# Shaping an antibody Fv against a NIPSNAP domain

The target is a bacterial NIPSNAP domain-containing protein.

Target sequence: MFYRKKTYQVKSEFVSTFNKHFNQNLLPTQIKHGSRLVGRWMTNDQDGLVEIFAIWEYDSYGSYVQIEEEVRGDRAHVKRVKDWYDRHGGRDYVISKQLVSVNDEEIYSTVER

Starting Fv, with the heavy chain (HC) and light chain (LC) each numbered sequentially: VH: QVQLQQSGPELVRPGASVKMSCKASGYTSTITFMHWVKQRPGQALEWIGMIFPASGITTLNQKFRGKATLNVDKSSNTAYMQLSSLTSEDSAVYYCARQQRKIDYWGQGTTLTVSS VL: DIQMTQSPASLSASVGETVTITCRASENIKTRLTWYQQKQGKSPQLLVYNANKLAEGVPSRFSGSGSGTQFSLKINSLQPEDFGGYFCQHSYGDPYTFGGGTKLEVK

Co-folded model of the target and the binder:
């Protein structure tokens, strides 16, 4: 098993919009190409920011690489994401003003299965 | 375990429309795709498209645009496919199939016969 | 569209024999190939996914192999219940497409 953790620090006023985007646009494409969502969570608001993170599971590093390539090459998905950014001020605006930080890291299980 | 129960056989005239259903039971999740597949006797299966029940987002094979419409009722765990402007070429067995990481459960099929 | 060419279309074999069915994709589909069994008048049943991963409950005499454009399903020591139809399918992009099928008949 190979695991990834993706973490965002999100402006509180944008949380609802970003969660809707994930559920409608990002999640279906990940499932389509074979990713498994372990879960996605958010914390309480702290000084106008909310941490949102997800844990993804893959059969292997090779599966992860293949799935990521297929997602990036999914033209309907890429268009939906671009259109979403355009409706919300453009990618540069959203990344700099609403999604204050983004981290994507490999993580490891500490529990034997 | 997941079970997919499809609606019964249909006999219709050319030019009509038909709506068939696929009800999921057992360990059901909205974080899956429901696929629809056409099978004519002696021919390869044809992928019609898929729907993501949690959001209603669909992807159709371009060959079936204007022919097939996919919908879902989340409260009843039921997917629907409507076929319009029926011709004899639409006579087939139609399957629904569930995908999580892979397509792992299939319905029993719905036989559609389009006859004058 | 990615075309799947399956061969042979028909195959006769005896119980206990080993058979191999092949699928060729017109484009590189990596490992995104699935094998199904379909008995006459029944819905398809999953055998192998991602080219070589055996589905739960499928006997170990079934195995899949290949990547890119060339794929095989091997059935060792055929049993009476193995006779029927077999199809491959790719899931590498839209639309998904199926092979023409192989009818495995008792000799």
């Amino acid at each position: 098993m190979f695991y990834r953790k993706k973490t965002y620090q999100v402006k509180s006023e944008f949380v609802s919009t970003f969660n809707k985007h994930f559920n409608q646009n990002l999640l279906p494409t990940q499932i389509k190409h074979g990713s498994r969502l372990v879960g996605r969570w958010m914390t309480n608001d702290q000084d106008g920011l909310v941490e949102i993170f997800a844990i993804w599971e893959y059969d292997s590093y090779g599966s992860y690489v293949q799935i990521e390539e297929e997602v990036r090459g999914d033209r309907a998905h890429v268009k939906r994401v671009k259109d979403w950014y355009d409706r919300h001020g453009g990618r540069d605006y959203v990344i700099s003003k609403q999604l204050v930080s983004v981290n994507d890291e490999e993580i490891y299980s500490t529990v034997e299965r | 375990q997941v079970q997919l129960q499809q609606s019964g056989p249909e006999l219709v005239r050319p030019g009509a429309s038909v709506k068939m259903s696929c009800k999921a039971s057992g360990y059901t999740s909205t974080i899956t795709f429901m696929h629809w597949v056409k099978q004519r006797p002696g021919q390869a299966l044809e992928w019609i498209g898929m729907i993501f029940p949690a959001s209603g987002i669909t992807t159709l094979n371009q060959k079936f645009r204007g022919k097939a419409t996919l919908n879902v009722d989340k409260s009843s765990n039921t997917a629907y496919m409507q076929l319009s402007s029926l011709t004899s070429e639409d006579s087939a067995v139609y399957y629904c199939a569930r995908q999580q990481r892979k397509i792992d459960y299939w319905g029993q099929g719905t036989t559609l016969t389009v006859s004058s | 569209d990615i075309q799947m060419t399956q061969s042979p279309a028909s195959l006769s074999a005896s119980v206990g024999e080993t058979v191999t069915i092949t699928c060729r994709a017109s484009e590189n589909i990596k490992t995104r190939l699935t094998w199904y069994q379909q008995k006459q008048g029944k819905s398809p049943q999953l055998l192998v996914y991602n080219a070589n991963k055996l589905a739960e409950g499928v006997p170990s005499r079934f195995s899949g192999s290949g990547s890119g454009t060339q794929f095989s399903l091997k059935i060792n020591s055929l049993q009476p219940e193995d006779f029927g139809g077999y199809f491959c399918q790719h899931s590498y992009g839209d639309p998904y497409t199926f092979g023409g099928g192989t009818k495995l008949e008792v000799k």

All structures and changes in binding described here are computed predictions, and none has been checked by experiment.

## The hydrophobic patch and its polar surroundings

The first mutant combines HC S55->L in CDR-H2 with LC Y96->D in CDR-L3, and predicted binding is greatly reduced. In the starting design, which is our baseline, HC S55 rests against target Q24 and LC Y96 grazes target K32. The mutant has no reliable modelled pose, so its contacts are unknown. Leucine may be too bulky, or the tyrosine ring may be needed to support nearby loops.

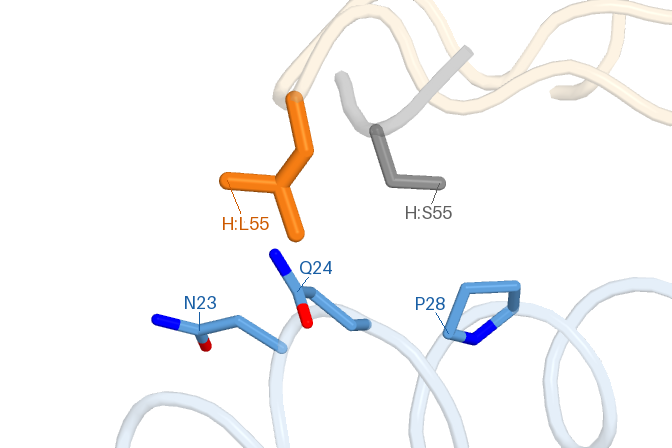
HC S55->L is shown near target N23, Q24 and P28, with the old side chain gray, the new one orange and target residues blue. Here and below, any dashes link polar atoms that lie close in one sampled model; the text follows the consensus of the predictions, so the two can differ.

Pairing HC I31->V in CDR-H1 with LC R32->Q in CDR-L1 is predicted to destabilize the complex severely. In the baseline, HC I31 lies against target L27 and I31, while LC R32 forms a salt bridge with target E70 and a hydrogen bond to the backbone of target H33. Valine offers less hydrophobic surface and glutamine has no charge. Either could matter, but the model cannot place this mutant with confidence.

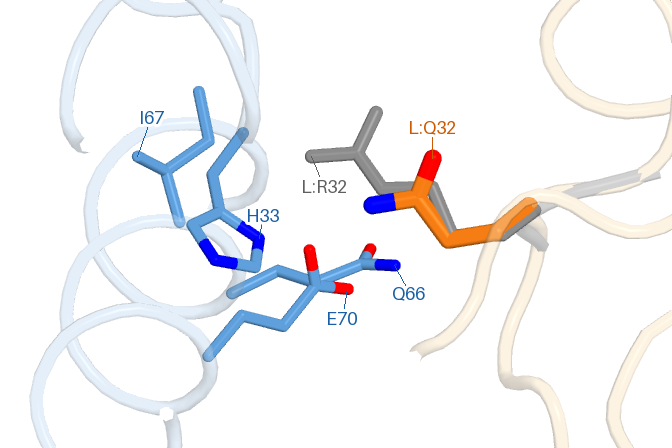
LC R32->Q is laid onto the baseline pose beside target H33, Q66, I67 and E70.

With HC F33->L in CDR-H1 and LC K30->L in CDR-L1, predicted affinity decreases. The HC F33 ring covers P28, I31 and K32 on a target helix, and LC K30 touches target Q66 while pairing with target E69. Again no dependable pose emerges. The leucines remove a flat aromatic face and a positive charge at once, so the two losses cannot be weighed separately.

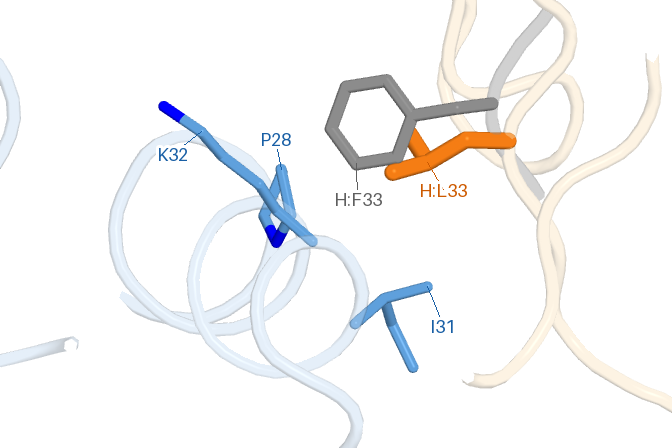
HC F33->L is shown with target P28, I31 and K32.

The mutant carrying HC I31->L and HC S55->A is more likely to bind, by the model. HC L31 keeps the contact with target I31 but trades target L27 for L37, on a strand. HC A55 only brushes target N23, where serine leaned on target Q24. Leucine branches farther from the backbone than isoleucine and may fit this hydrophobic patch better, though neither replacement is tested alone. Both enter the baseline.

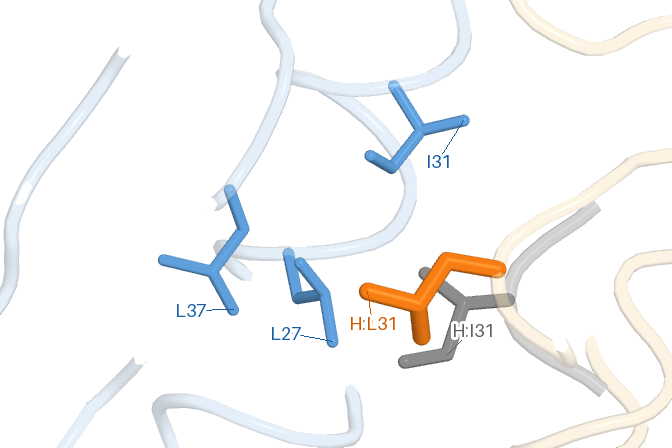
HC I31->L is shown among target L27, I31 and L37.

## Charged light-chain residues and heavy-chain rings

LC R32->Y, made alone, reduces predicted binding. Arginine forms a salt bridge with target E70, whereas tyrosine makes a hydrogen bond to that residue's backbone. In this setting, a neutral hydrogen bond seems to be an inadequate substitute for pairing opposite charges.

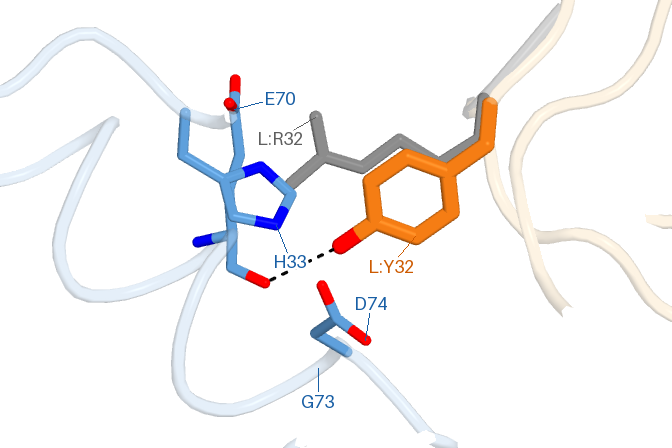
LC R32->Y appears near target H33, E70, G73 and D74, with the old binder laid onto the new pose.

Next come HC A55->T and LC R32->N, which together are predicted to destabilize the complex. Threonine skims target N23 just as alanine does. The short, neutral asparagine gives up the salt bridge to target E70 and finds no lasting partner. That loss is the more visible explanation, and a new hydrogen bond from HC R101 to the backbone of target H33 apparently does not compensate.

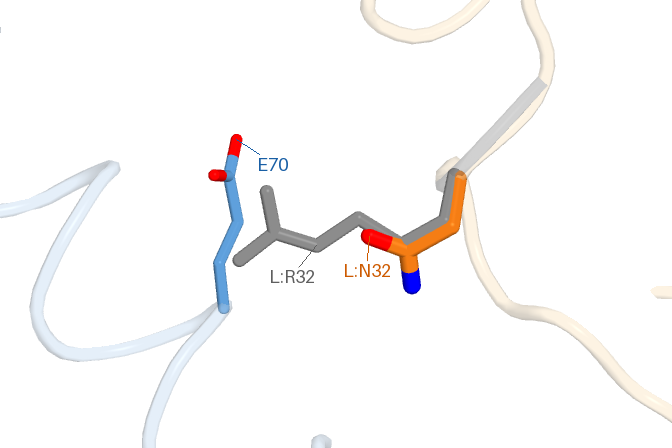
LC R32->N appears with target E70, with the old binder superimposed on the new pose.

When HC F33->Q is combined with HC F52->K in CDR-H2, predicted affinity decreases sharply. Between them, the two phenylalanines cover target L27, P28, I31 and K32, and both touch the proline and isoleucine. No trustworthy pose is found for the mutant. Flexible polar side chains probably make poor partners for this largely nonpolar helix face, and burying a lysine's charge is generally costly.

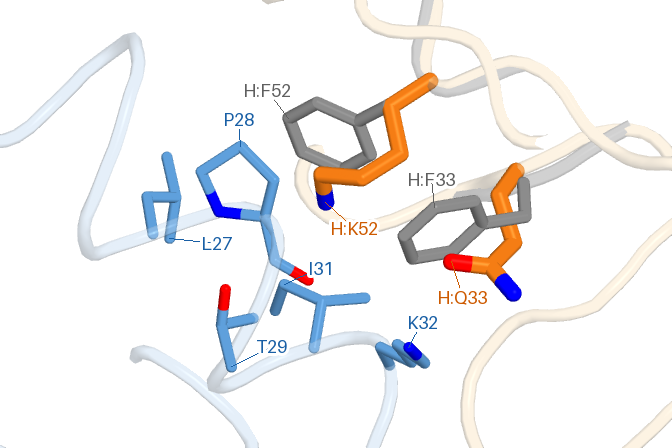
HC F52->K and HC F33->Q are laid onto the baseline pose by target L27, P28, T29, I31 and K32.

LC D94->N, in CDR-L3, leaves the Fv less likely to bind, by the model. Aspartate forms a salt bridge with target K32, while asparagine holds no persistent contact. Because the two side chains are almost the same size and shape, this replacement is a fairly clean sign that the negative charge helps in this baseline.

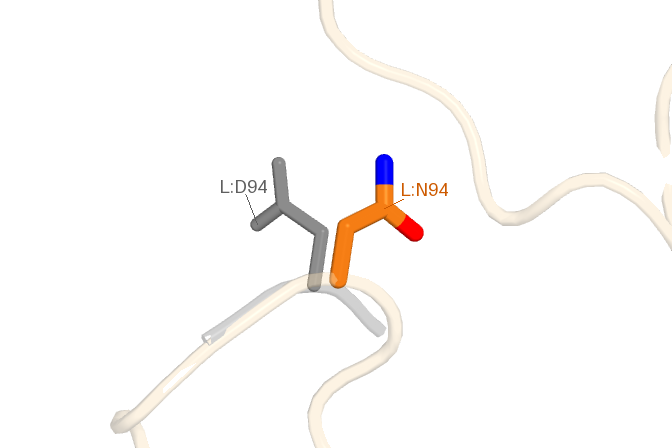
LC D94->N is shown with the old binder laid onto the new pose and no target residue close enough to draw.

## CDR-H3 and its neighbors at the end of the target helix

HC R101->G in CDR-H3, together with LC R32->Y, improves predicted binding. HC R101 has a salt bridge to target D59 but also sits near the like charge of target R36. Glycine removes both interactions and forms a backbone-to-backbone hydrogen bond with target I31, while HC Q100 gains a bond to the backbone of target S35. LC Y32 now rests against target E70 in place of the salt bridge.

Since LC R32->Y alone is unfavorable, the gain appears to depend on glycine, which may let the loop settle against the target's main chain. Both replacements are carried forward.

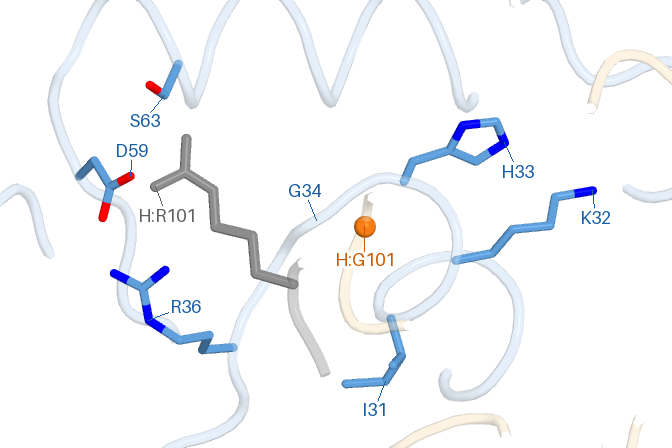
HC R101->G is shown with target I31, K32, H33, G34, R36 and D59.

The single replacement HC F33->W is predicted to stabilize the complex. Tryptophan keeps the packing against target P28 and K32, gives up target I31, and adds a hydrogen bond to the backbone of target P28. HC Q99 also comes to lie against target K32. The indole seems to suit this site because it supplies both an aromatic face and an NH donor, which phenylalanine lacks. HC W33 joins the baseline.

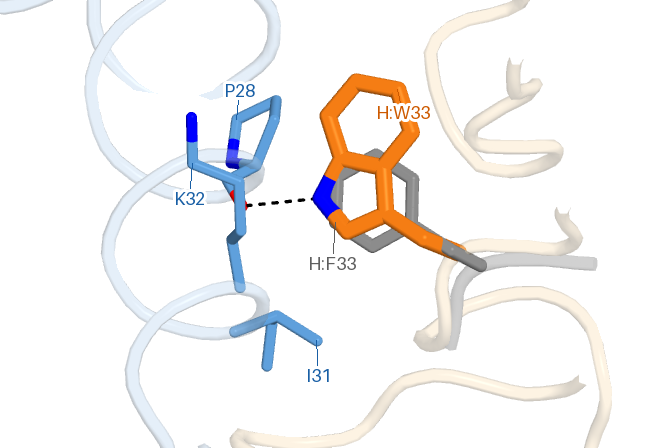
HC F33->W is shown beside target P28, I31 and K32.

With HC G101->K and LC Y32->R, predicted binding is essentially unchanged. The pose shifts, and lysine exchanges glycine's backbone bond for a salt bridge to target D59, close to the positive target R36. LC R32 recovers its salt bridge to target E70 and its bond to the backbone of target H33.

HC L31, W33 and M50 gain packing, while HC F52 and Q99 lose some and HC Q100 loses its bond to target S35. The trades appear to cancel, which suggests that a positive charge at HC 101 is tolerable in some arrangements. The baseline keeps HC G101 and LC Y32.

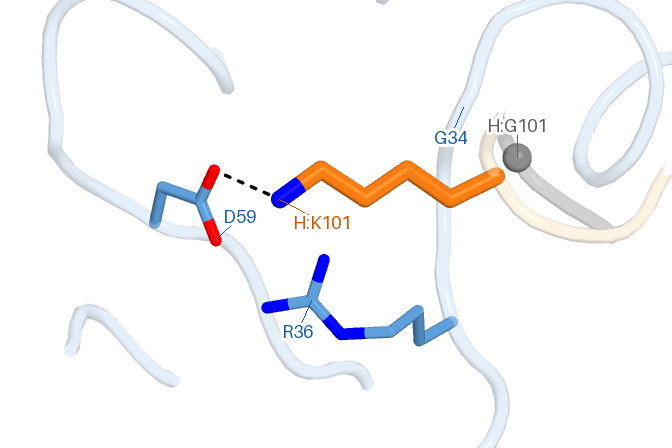
HC G101->K appears near target G34, R36 and D59, with the old binder laid onto the new pose.

Introducing HC Q99->W in CDR-H3 and LC N50->Y in CDR-L2 makes the Fv far less likely to bind, by the model. Tryptophan preserves glutamine's packing and backbone hydrogen bond at target K32. Where asparagine only grazed target Q66 and E70, tyrosine lies against the former and bonds to the backbone of target H33. HC W33 and I57 also gain packing.

The apparent cost lies along CDR-H3. HC Q100 and G101 lose their bonds to the backbone of target S35 and I31, respectively, and HC K102 approaches the like charge of target R36. One or both large rings may displace the loop, so good local contacts need not add up to a better interface.

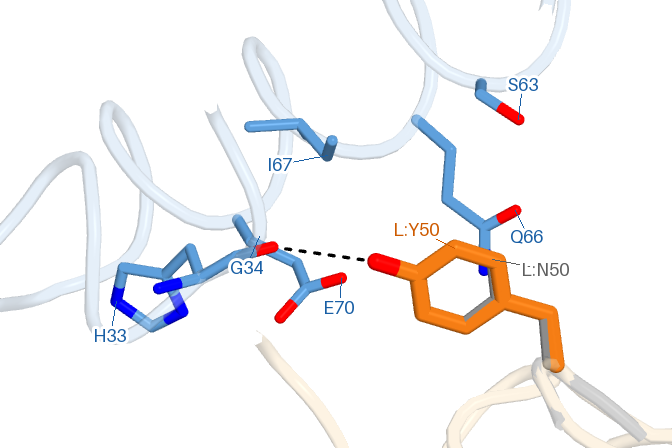
LC N50->Y appears with target H33, G34, S63, Q66, I67 and E70, with the old binder overlaid on the new pose.

Predicted affinity falls steeply for the mutant with HC W33->F and HC Q100->I. Phenylalanine regains contact with target I31 but cannot donate the hydrogen bond to target P28. Isoleucine only skims target I31 and G34 through R36, where glutamine bonded to the backbone of target G34 and S35. HC L31 gains packing and HC Q99 loses some. The earlier comparison of the two rings suggests that the reversion contributes, and a nonpolar side chain beside the loop's polar backbone plausibly adds to the cost.

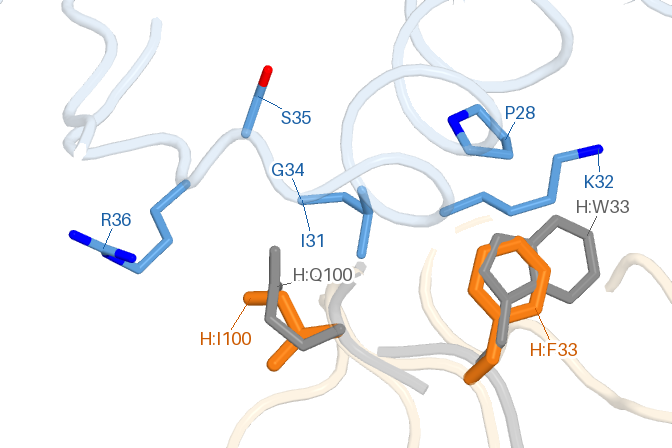
HC W33->F and HC Q100->I are shown with target P28, I31, K32, G34, S35 and R36.

HC Q99->E on its own is predicted to destabilize the complex. Glutamine lies against target K32 and bonds to its backbone, whereas glutamate makes only glancing contact with target I31 and K32, and LC Y96 now packs against that lysine. No salt bridge forms despite the opposite charges. Glutamine's amide probably donates to a backbone carbonyl, which a carboxylate cannot do.

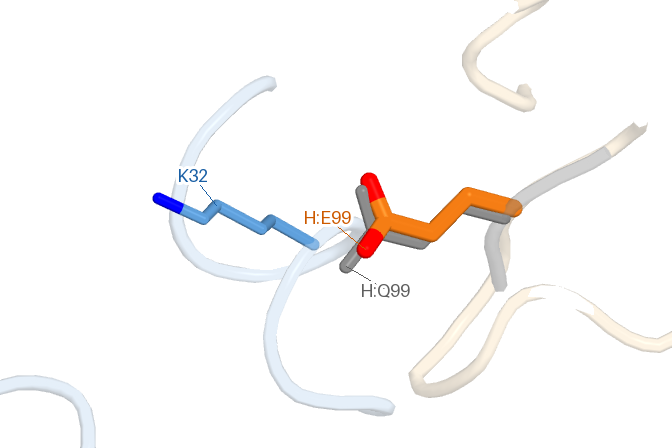
HC Q99->E is shown next to target K32.

## Flanking loops and the CDR-H3 backbone

After LC K30->N, predicted affinity stays about the same. Although this lysine pairs with target E69 in the starting design, it has no stable contact in the present baseline, and neither does asparagine. A position's role can evidently change as other residues are replaced. The baseline retains lysine.

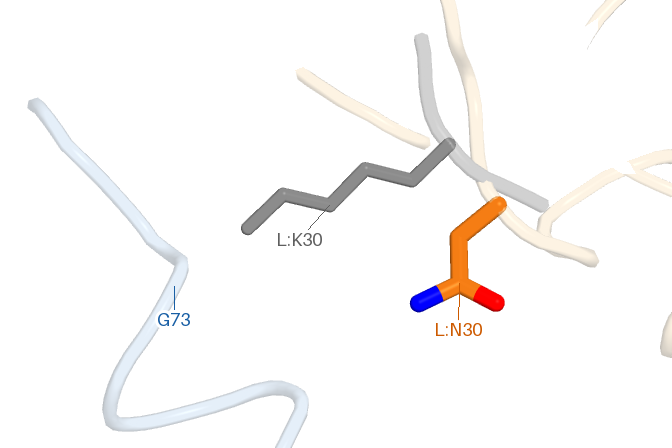
LC K30->N is shown near target G73.

Combining HC I57->V in CDR-H2 with LC K30->N increases predicted affinity. Valine rests on target Q24 as isoleucine does, and LC position 30 still has no steady partner. Because the LC replacement is neutral alone, the gain points to valine, at least in this combination, but the contacts do not explain it. Both replacements pass into the baseline.

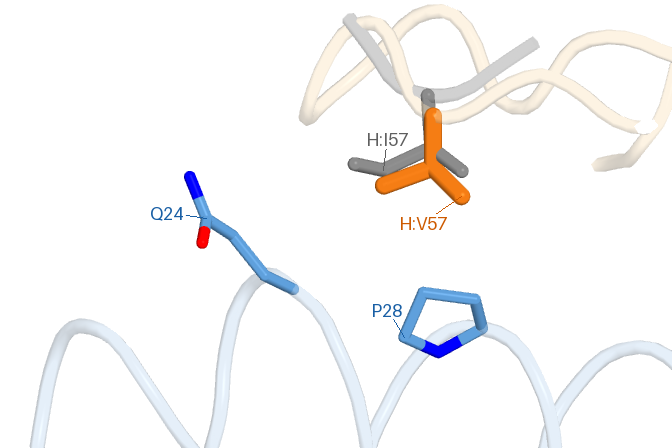
HC I57->V is shown with target Q24 and P28.

For HC G101->S with LC Y96->N, predicted binding is reduced. Glycine's main-chain hydrogen bonds with target I31 and K32 give way to serine packing against target G34, and asparagine loses tyrosine's light touch on target K32. HC Q99 loses its packing and HC Q100 its bond to target S35, although LC T31 gains a bond to target Q66. Even a small side chain may disturb this close backbone fit, but removal of the LC ring could also be responsible. Neither replacement is kept.

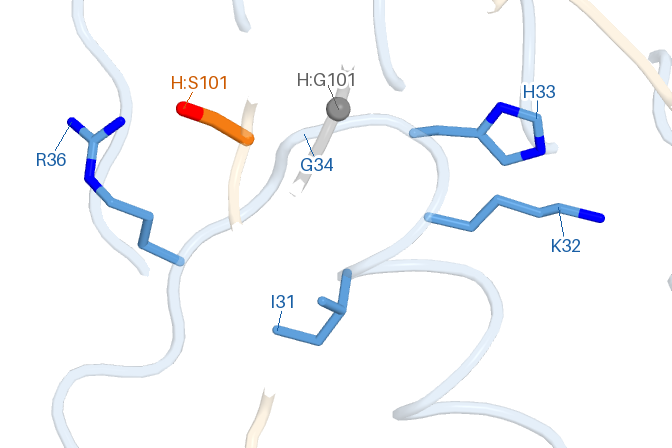
HC G101->S is shown beside target I31, K32, H33, G34 and R36.

## The interface as a whole

The best design carries HC I31->L, F33->W, S55->A, I57->V and R101->G, with LC K30->N and R32->Y. Its predicted binding is greatly improved over the start, and its interface is modelled with confidence.

Its sequence: VH: QVQLQQSGPELVRPGASVKMSCKASGYTSTLTWMHWVKQRPGQALEWIGMIFPAAGVTTLNQKFRGKATLNVDKSSNTAYMQLSSLTSEDSAVYYCARQQGKIDYWGQGTTLTVSS VL: DIQMTQSPASLSASVGETVTITCRASENINTYLTWYQQKQGKSPQLLVYNANKLAEGVPSRFSGSGSGTQFSLKINSLQPEDFGGYFCQHSYGDPYTFGGGTKLEVK

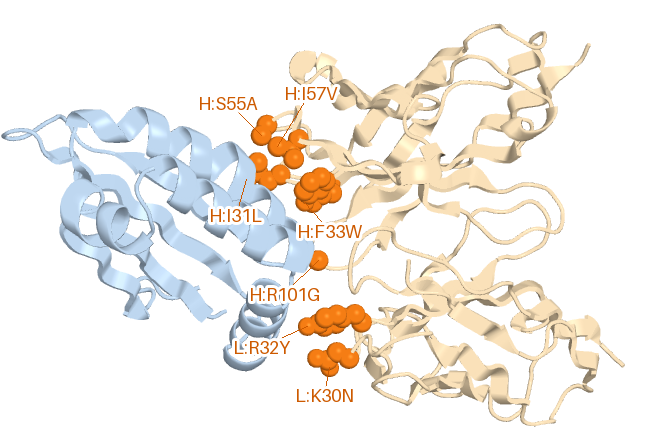
The whole complex has the target in pale blue, the binder in pale orange and the side chains that differ from the start as orange spheres.

The predictions favor a hydrophobic and aromatic cover for the target helix at L27, P28, I31 and K32. HC L31, W33, M50 and F52 provide it, with the leucine reaching target L37 and the tryptophan adding a backbone hydrogen bond. Beside target Q24, they favor the small HC A55 and V57, although alanine's own contribution is not isolated.

Along target I31 to S35, the preferred arrangement bonds to the main chain through the glutamines at HC 99 and 100 and the backbone of HC G101. The light chain adds LC K53, bonded to target Q66, and LC Y32 against target E70. Tyrosine serves there alongside HC G101, whereas arginine is preferred at LC 32 alongside HC R101. The charge of LC D94 helps in an earlier baseline, though its salt bridge is not among the best design's contacts.

The predictions argue against making both heavy-chain rings polar, placing an acid at HC 99, or adding bulk that costs CDR-H3 its hydrogen bonds to the target backbone.